Our target is the DUF7489 domain-containing protein from Actinomycetes.

The target sequence is: MSDSWEGVVLRKSRGLLDGSNLYRRLTIRLADGTAVKVRVDRDVWNNVTVGDTVSKAPGRKPVIVD

The starting nanobody, numbered sequentially along its chain, is: EVQLLESGGGLVQPGGSLRLSCAASGFTFNVGLESWVRQAPGKGPEWVSGIFKSGNRIYYADSVKGRFTISRDNSKNTLYLQMNSLRAEDTAVYYCARLAVDEDGVGRVYRGQGTLVTVSS

Folding the sequences together gives this model.
Amino acid sequence: MSDSWEGVVLRKSRGLLDGSNLYRRLTIRLADGTAVKVRVDRDVWNNVTVGDTVSKAPGRKPVIVD
Amino acid sequence: EVQLLESGGGLVQPGGSLRLSCAASGFTFNVGLESWVRQAPGKGPEWVSGIFKSGNRIYYADSVKGRFTISRDNSKNTLYLQMNSLRAEDTAVYYCARLAVDEDGVGRVYRGQGTLVTVSS
């Protein structure tokens, strides 16, 4: 899986992966029509809205584009 | 109610051109990612091209690069696929897939019924 991607946020979710760790995820629809779930930091998760276009470059936090 | 209507398909000779349209109603489509997907007889779906909201992020499958051009007209709420230099292997039903955020704040992908493109001598 590439450390870079670009896509549109379909869904925001939170959960406990192993019962003790809170994970914040975005479900992202990629250009090729597939969807991926990515884990993001709290500040990223709090600042994106469903429908936003988000770009992730290697070694950088995802940022809202468009 | 969201409705997508593909049109512009037909029978064309190899080397010919067609322009597909995908008209949308029921939402203002200024959000997200819009794409074309095709399905040839007996095959699974194949992604063809995608365009993001700004229109400056455009992607193509390798099999169509240089021959197909995706575009959109936000004032007409319409997505286009200009197909040039058509080949027999481009024969398929072409579907548009468009994302909208519904009243519940959920991103949903909508797909029309498709339009048939047949490339044959």

The structures here are predictions, and every binding outcome is computed from their interfaces rather than measured.

## Design 1: G32P

Let's begin in the binder's CDR1 loop, with G32P. The starting design cannot be placed reliably on the target, so we have no contacts for Gly32.

The change is predicted to be helpful, and this becomes the best design so far. Pro32 rests against target Val8, on a strand. Proline offers a nonpolar ring and restricts a backbone that glycine leaves flexible, and either effect could contribute.

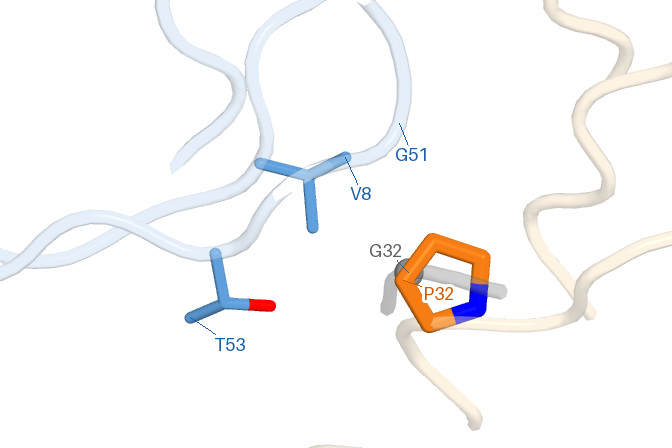
G32P near target Val8, Gly51 and Thr53, with the old residue in gray, the new one in orange and the target's residues in blue. Here and below, any dashes link polar atoms that lie close in one sampled model; a bond that most other predictions lack is treated as absent in the text.

## Design 2: N30S

With Pro32 in place, we turn to N30S, also in CDR1. Asn30 makes a hydrogen bond to the backbone of target Gly51.

Computed binding stays about level, and we keep Asn30. The shorter serine has no lasting contact with the target, which suggests that the hydrogen bond is worth little.

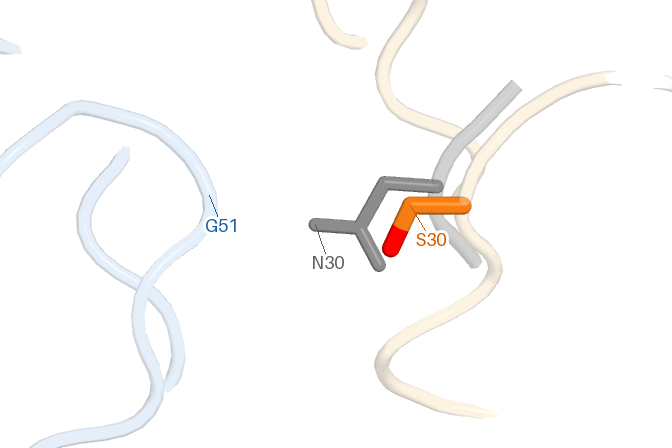
N30S beside target Gly51.

## Design 3: K53Y

Over in CDR2, K53Y puts an aromatic ring in place of a lysine that has no consistent partner on the target.

This is predicted to be very harmful, so Lys53 stays. The binder no longer settles into a trustworthy position, and the contacts don't explain why. Notice that a residue can matter without steadily touching the target.

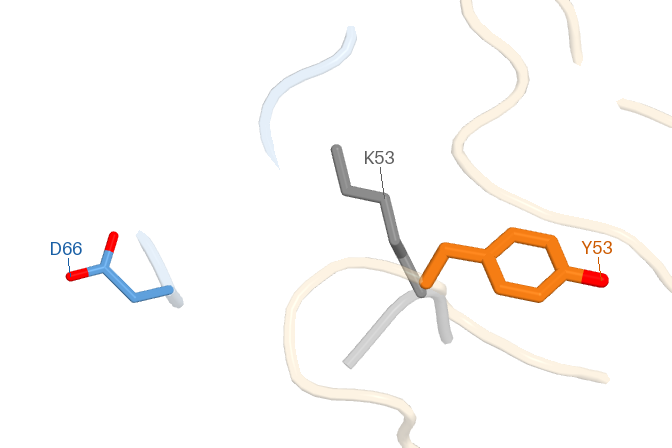
K53Y with target Asp66.

## Design 4: R57F

Now consider R57F in the same loop. Arg57 lies against target Glu6 and Val65 and forms a salt bridge with that glutamate.

Computed binding goes down sharply, and the change is dropped. The placement is too uncertain to give us contacts for Phe57. A plausible cause is the loss of the positive charge that pairs with target Glu6.

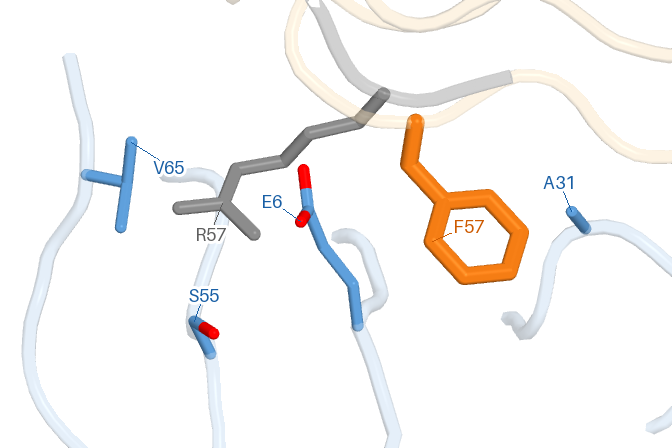
R57F among target Glu6, Ala31, Ser55 and Val65.

## Design 5: Y59N

Y59N shortens another CDR2 side chain. Tyr59 hydrogen-bonds to target Glu6 and leans on target Ala31.

The change is predicted to destabilize the complex greatly, and we keep the tyrosine. No dependable arrangement emerges. Asparagine can make hydrogen bonds too, but it probably lacks the reach for Glu6 and the broad surface to cover Ala31.

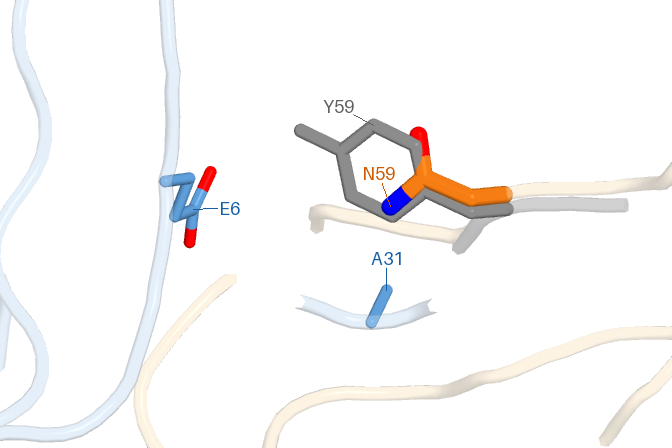
Y59N with target Glu6 and Ala31.

## Design 6: V109D

Let's move to CDR3 for V109D. Valine here only grazes Arg29, on a strand of the target.

Computed binding goes up, so Asp109 joins Pro32 in the best design so far. The aspartate forms a salt bridge with target Arg29. The likely gain comes from turning a marginal contact into a pairing of opposite charges.

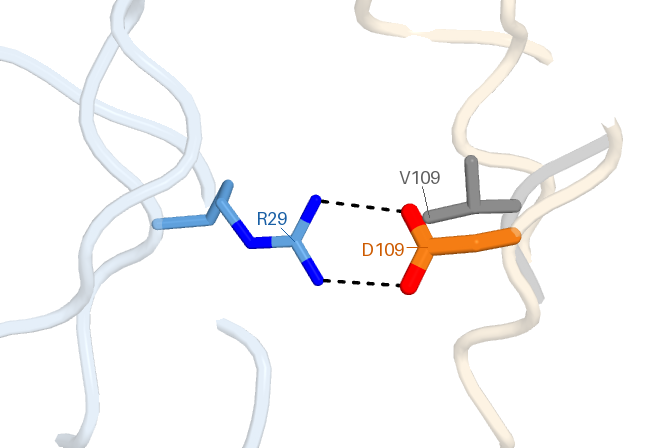
V109D beside target Arg29.

## Design 7: F52Q

Back in CDR2, F52Q exchanges a ring for a polar amide. Phe52 spreads across target Gly7, Val8, Ala31 and Thr53.

The swap is predicted to be severely harmful and is set aside. We get no reliable picture of the complex. Because target Gly7 has no side chain, it may leave a flat spot that a ring covers much better than a flexible glutamine can.

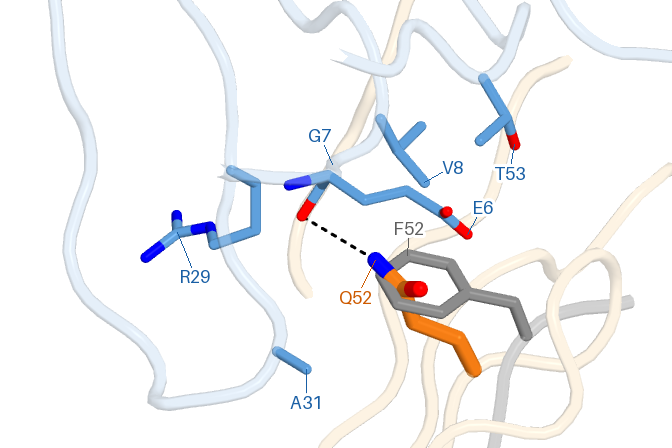
F52Q among target Glu6, Gly7, Val8, Arg29, Ala31 and Thr53.

## Design 8: F52P

What about F52P? It takes the same phenylalanine off the patch around target Gly7 and Val8, and supplies a small nonpolar ring.

Computed binding falls a long way, and Phe52 remains. The binder's position is again uncertain. Proline probably cannot span the patch, and its backbone constraint may also distort CDR2.

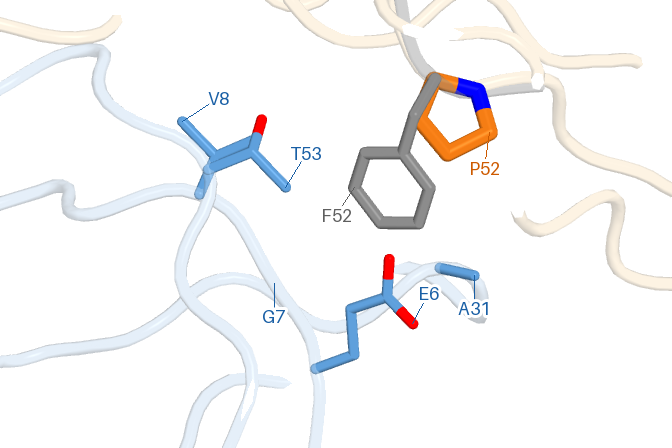
F52P laid onto the earlier design's pose, with target Glu6, Gly7, Val8, Ala31 and Thr53.

## Design 9: L33D

L33D brings a negative charge into CDR1. Leu33 is in light contact with target Val8, Arg29, Leu30 and Ala31.

This is predicted to destabilize the complex badly, so we keep the leucine. No convincing binding geometry remains. Despite the nearby arginine, these surroundings are mostly nonpolar, and taking aspartate out of water to sit there is probably costly.

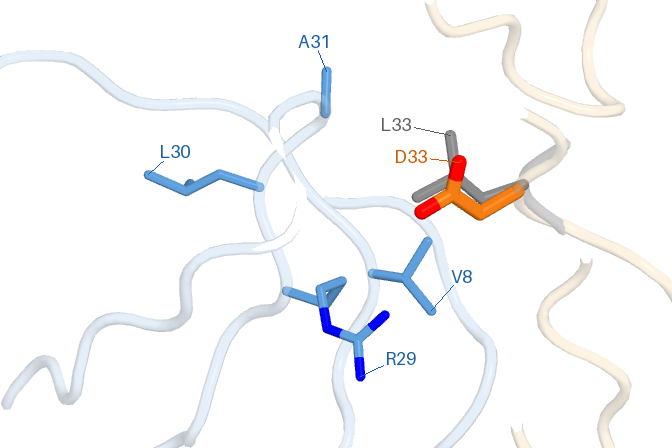
L33D laid onto the earlier design's pose, with target Val8, Arg29, Leu30 and Ala31.

## Design 10: G105K

In CDR3, G105K adds a long, positively charged side chain. Gly105 just brushes target Leu10 and Val50.

The change is predicted to stabilize the complex, and we carry it forward. Lys105 lies against Val50, in a target loop. No salt bridge appears, so the benefit may come from the hydrocarbon part of the lysine.

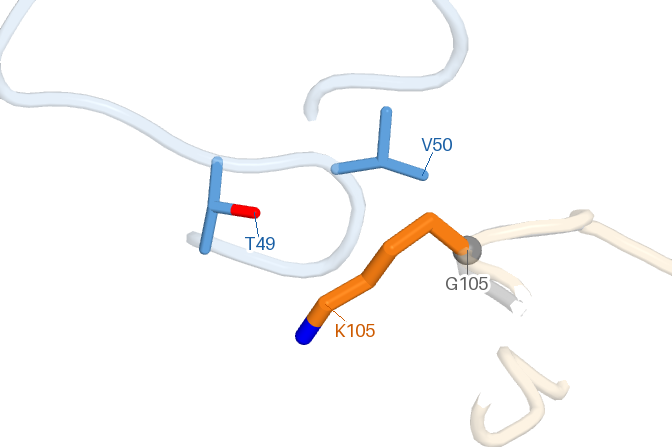
G105K near target Thr49 and Val50.

## Design 11: F52T

We return to CDR2 with F52T. In the best design so far, Phe52 covers target Glu6, Gly7, Val8, Ala31 and Thr53.

Computed binding goes down, and the change is not kept. Of those partners, Thr52 retains only Thr53, while adding packing and a hydrogen bond with target Asp66.

Other contacts shift too. Binder Pro32 picks up target Gly51, and binder Leu33 settles against target Val8. Binder Ser54 gains a backbone hydrogen bond to target Asp66, but loses its packing against target Thr53 and Val65 and its hydrogen bond to the Val65 backbone. The new contacts apparently cannot make up for these losses and the missing ring.

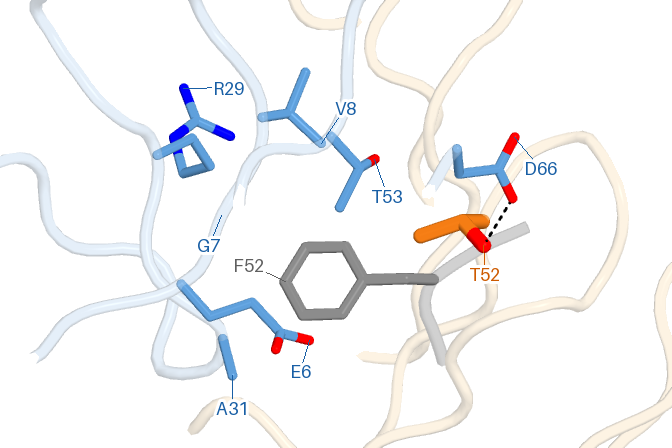
F52T with target Glu6, Gly7, Val8, Ala31, Thr53 and Asp66.

## Design 12: G55S

G55S gives CDR2 a small hydroxyl side chain. Binder Gly55 makes only a glancing contact with target Asp66.

This one is predicted to be helpful and enters the best design so far. Binder Ser55 hydrogen-bonds to target Glu6, alongside binder Arg57 and Tyr59. Packing is lost between binder Ser54 and target Thr53, and between binder Arg57 and target Val65, but the added bond seems to outweigh that.

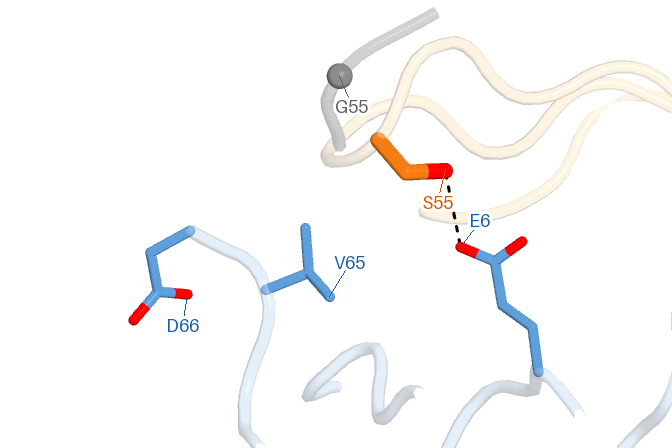
G55S near target Glu6, Val65 and Asp66.

## Design 13: Y59F

Y59F removes just a hydroxyl from CDR2. At this point Tyr59 sits against target Glu6 and Ala31 and hydrogen-bonds to the glutamate.

The change is predicted to be harmful, so tyrosine stays. Phe59 still meets Ala31 but loses its hold on Glu6. Taken with Y59N, this suggests that the position needs both the hydroxyl and the ring that positions it.

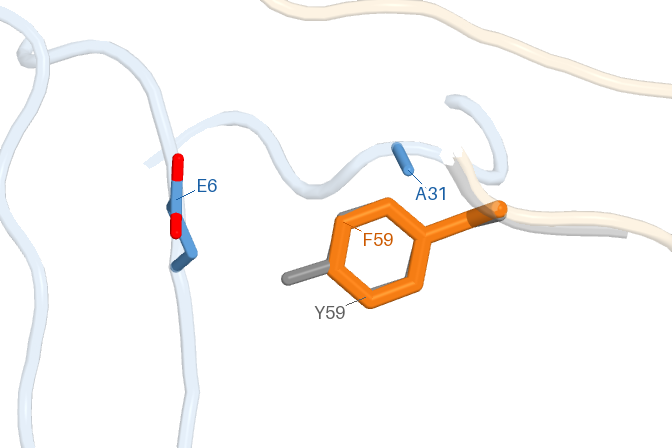
Y59F with target Glu6 and Ala31.

## Design 14: R57F

Here is R57F again, now in a binder that has gained Ser55, Lys105 and Asp109. Arg57, in CDR2, still lies along target Glu6 and forms its salt bridge.

Computed binding goes down, though less steeply than before, and we keep the arginine. Phe57 touches Glu6 but cannot pair with its charge, and binder Ser54 loses its packing against target Val65. The intervening changes may together help hold the binder in place, but the charge still seems to matter.

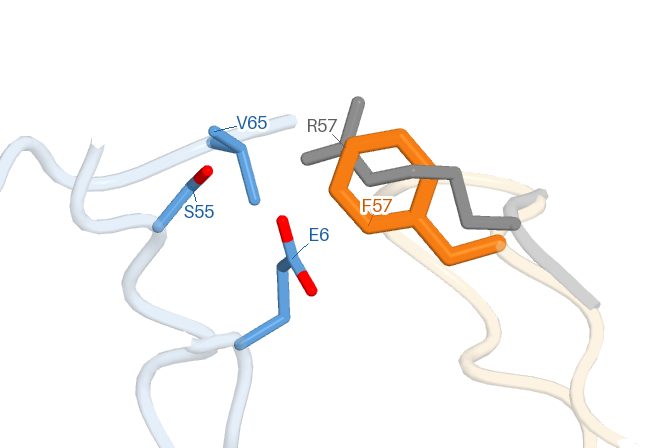
R57F with target Glu6, Ser55 and Val65.

## Design 15: F52E

F52E puts a carboxylate in CDR2, where the phenylalanine covers target Glu6, Gly7, Val8, Ala31 and Thr53.

It is predicted to destabilize the complex strongly and is dropped. The binder cannot be positioned with confidence. As with the other replacements here, losing the broad ring is the likely problem, perhaps compounded by repulsion from target Glu6.

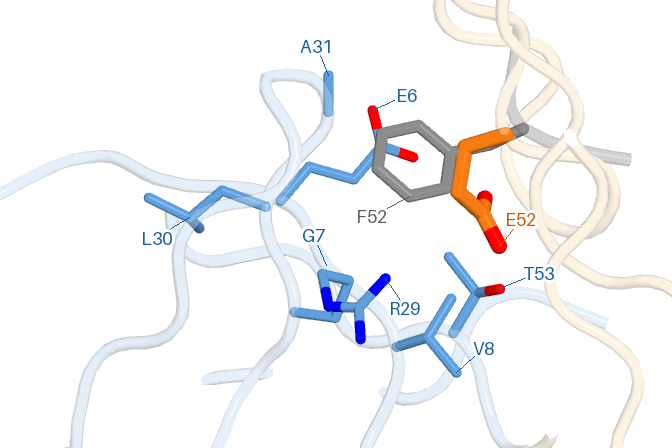
F52E laid onto the earlier design's pose, with target Glu6, Gly7, Val8, Ala31 and Thr53.

## Design 16: N30S

Let's revisit N30S in CDR1. In the best design so far, Asn30 only skims target Gly51.

The change is predicted to be harmless but brings no clear gain, so Asn30 stays. Serine again finds no steady partner, which fits a position that contributes little to the interface.

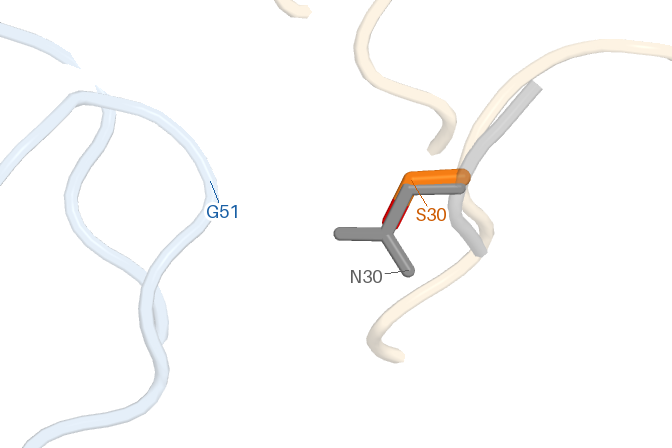
N30S next to target Gly51.

## What this target wants

The best design overall carries G32P/G55S/G105K/V109D. Its computed binding is far above that of the start, and its interface is predicted with confidence.

Its sequence is: EVQLLESGGGLVQPGGSLRLSCAASGFTFNVPLESWVRQAPGKGPEWVSGIFKSSNRIYYADSVKGRFTISRDNSKNTLYLQMNSLRAEDTAVYYCARLAVDEDKVGRDYRGQGTLVTVSS

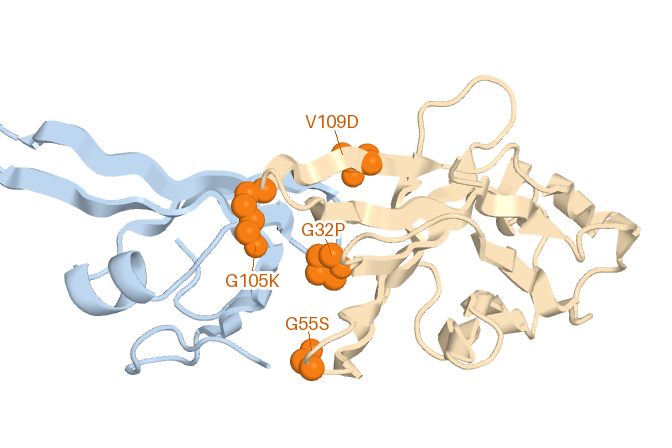
The whole final complex, with the target in pale blue, the binder in pale orange and the side chains that differ from the start as orange spheres.

So what do the predictions favor? First, nonpolar cover for the surface around target Gly7, Val8 and Ala31. On the binder, that means a broad aromatic ring at Phe52, with Pro32 against Val8 and Leu33 against Ala31.

Second, they favor complementary partners for the target's charges. Target Glu6 takes a salt bridge from binder Arg57 and hydrogen bonds from binder Ser55 and Tyr59, while target Arg29 pairs with binder Asp109.

Third, they favor a side chain at binder position 105 that reaches target Val50, as lysine does. Several other binder residues support the modelled interface, though no change tests them. Framework Trp47 meets target Ala31 and Asp32, and Ser54 bonds to the backbone of target Val65. Leu99 covers target Val8, Leu10 and Arg29, and Val101 rests on target Val50 and Gly51.

Binder position 30 accepts either asparagine or serine. The predictions argue against smaller or polar replacements for binder Phe52, aspartate at 33, tyrosine at 53, and giving up the charge at 57 or the hydroxyl at 59 that hold target Glu6.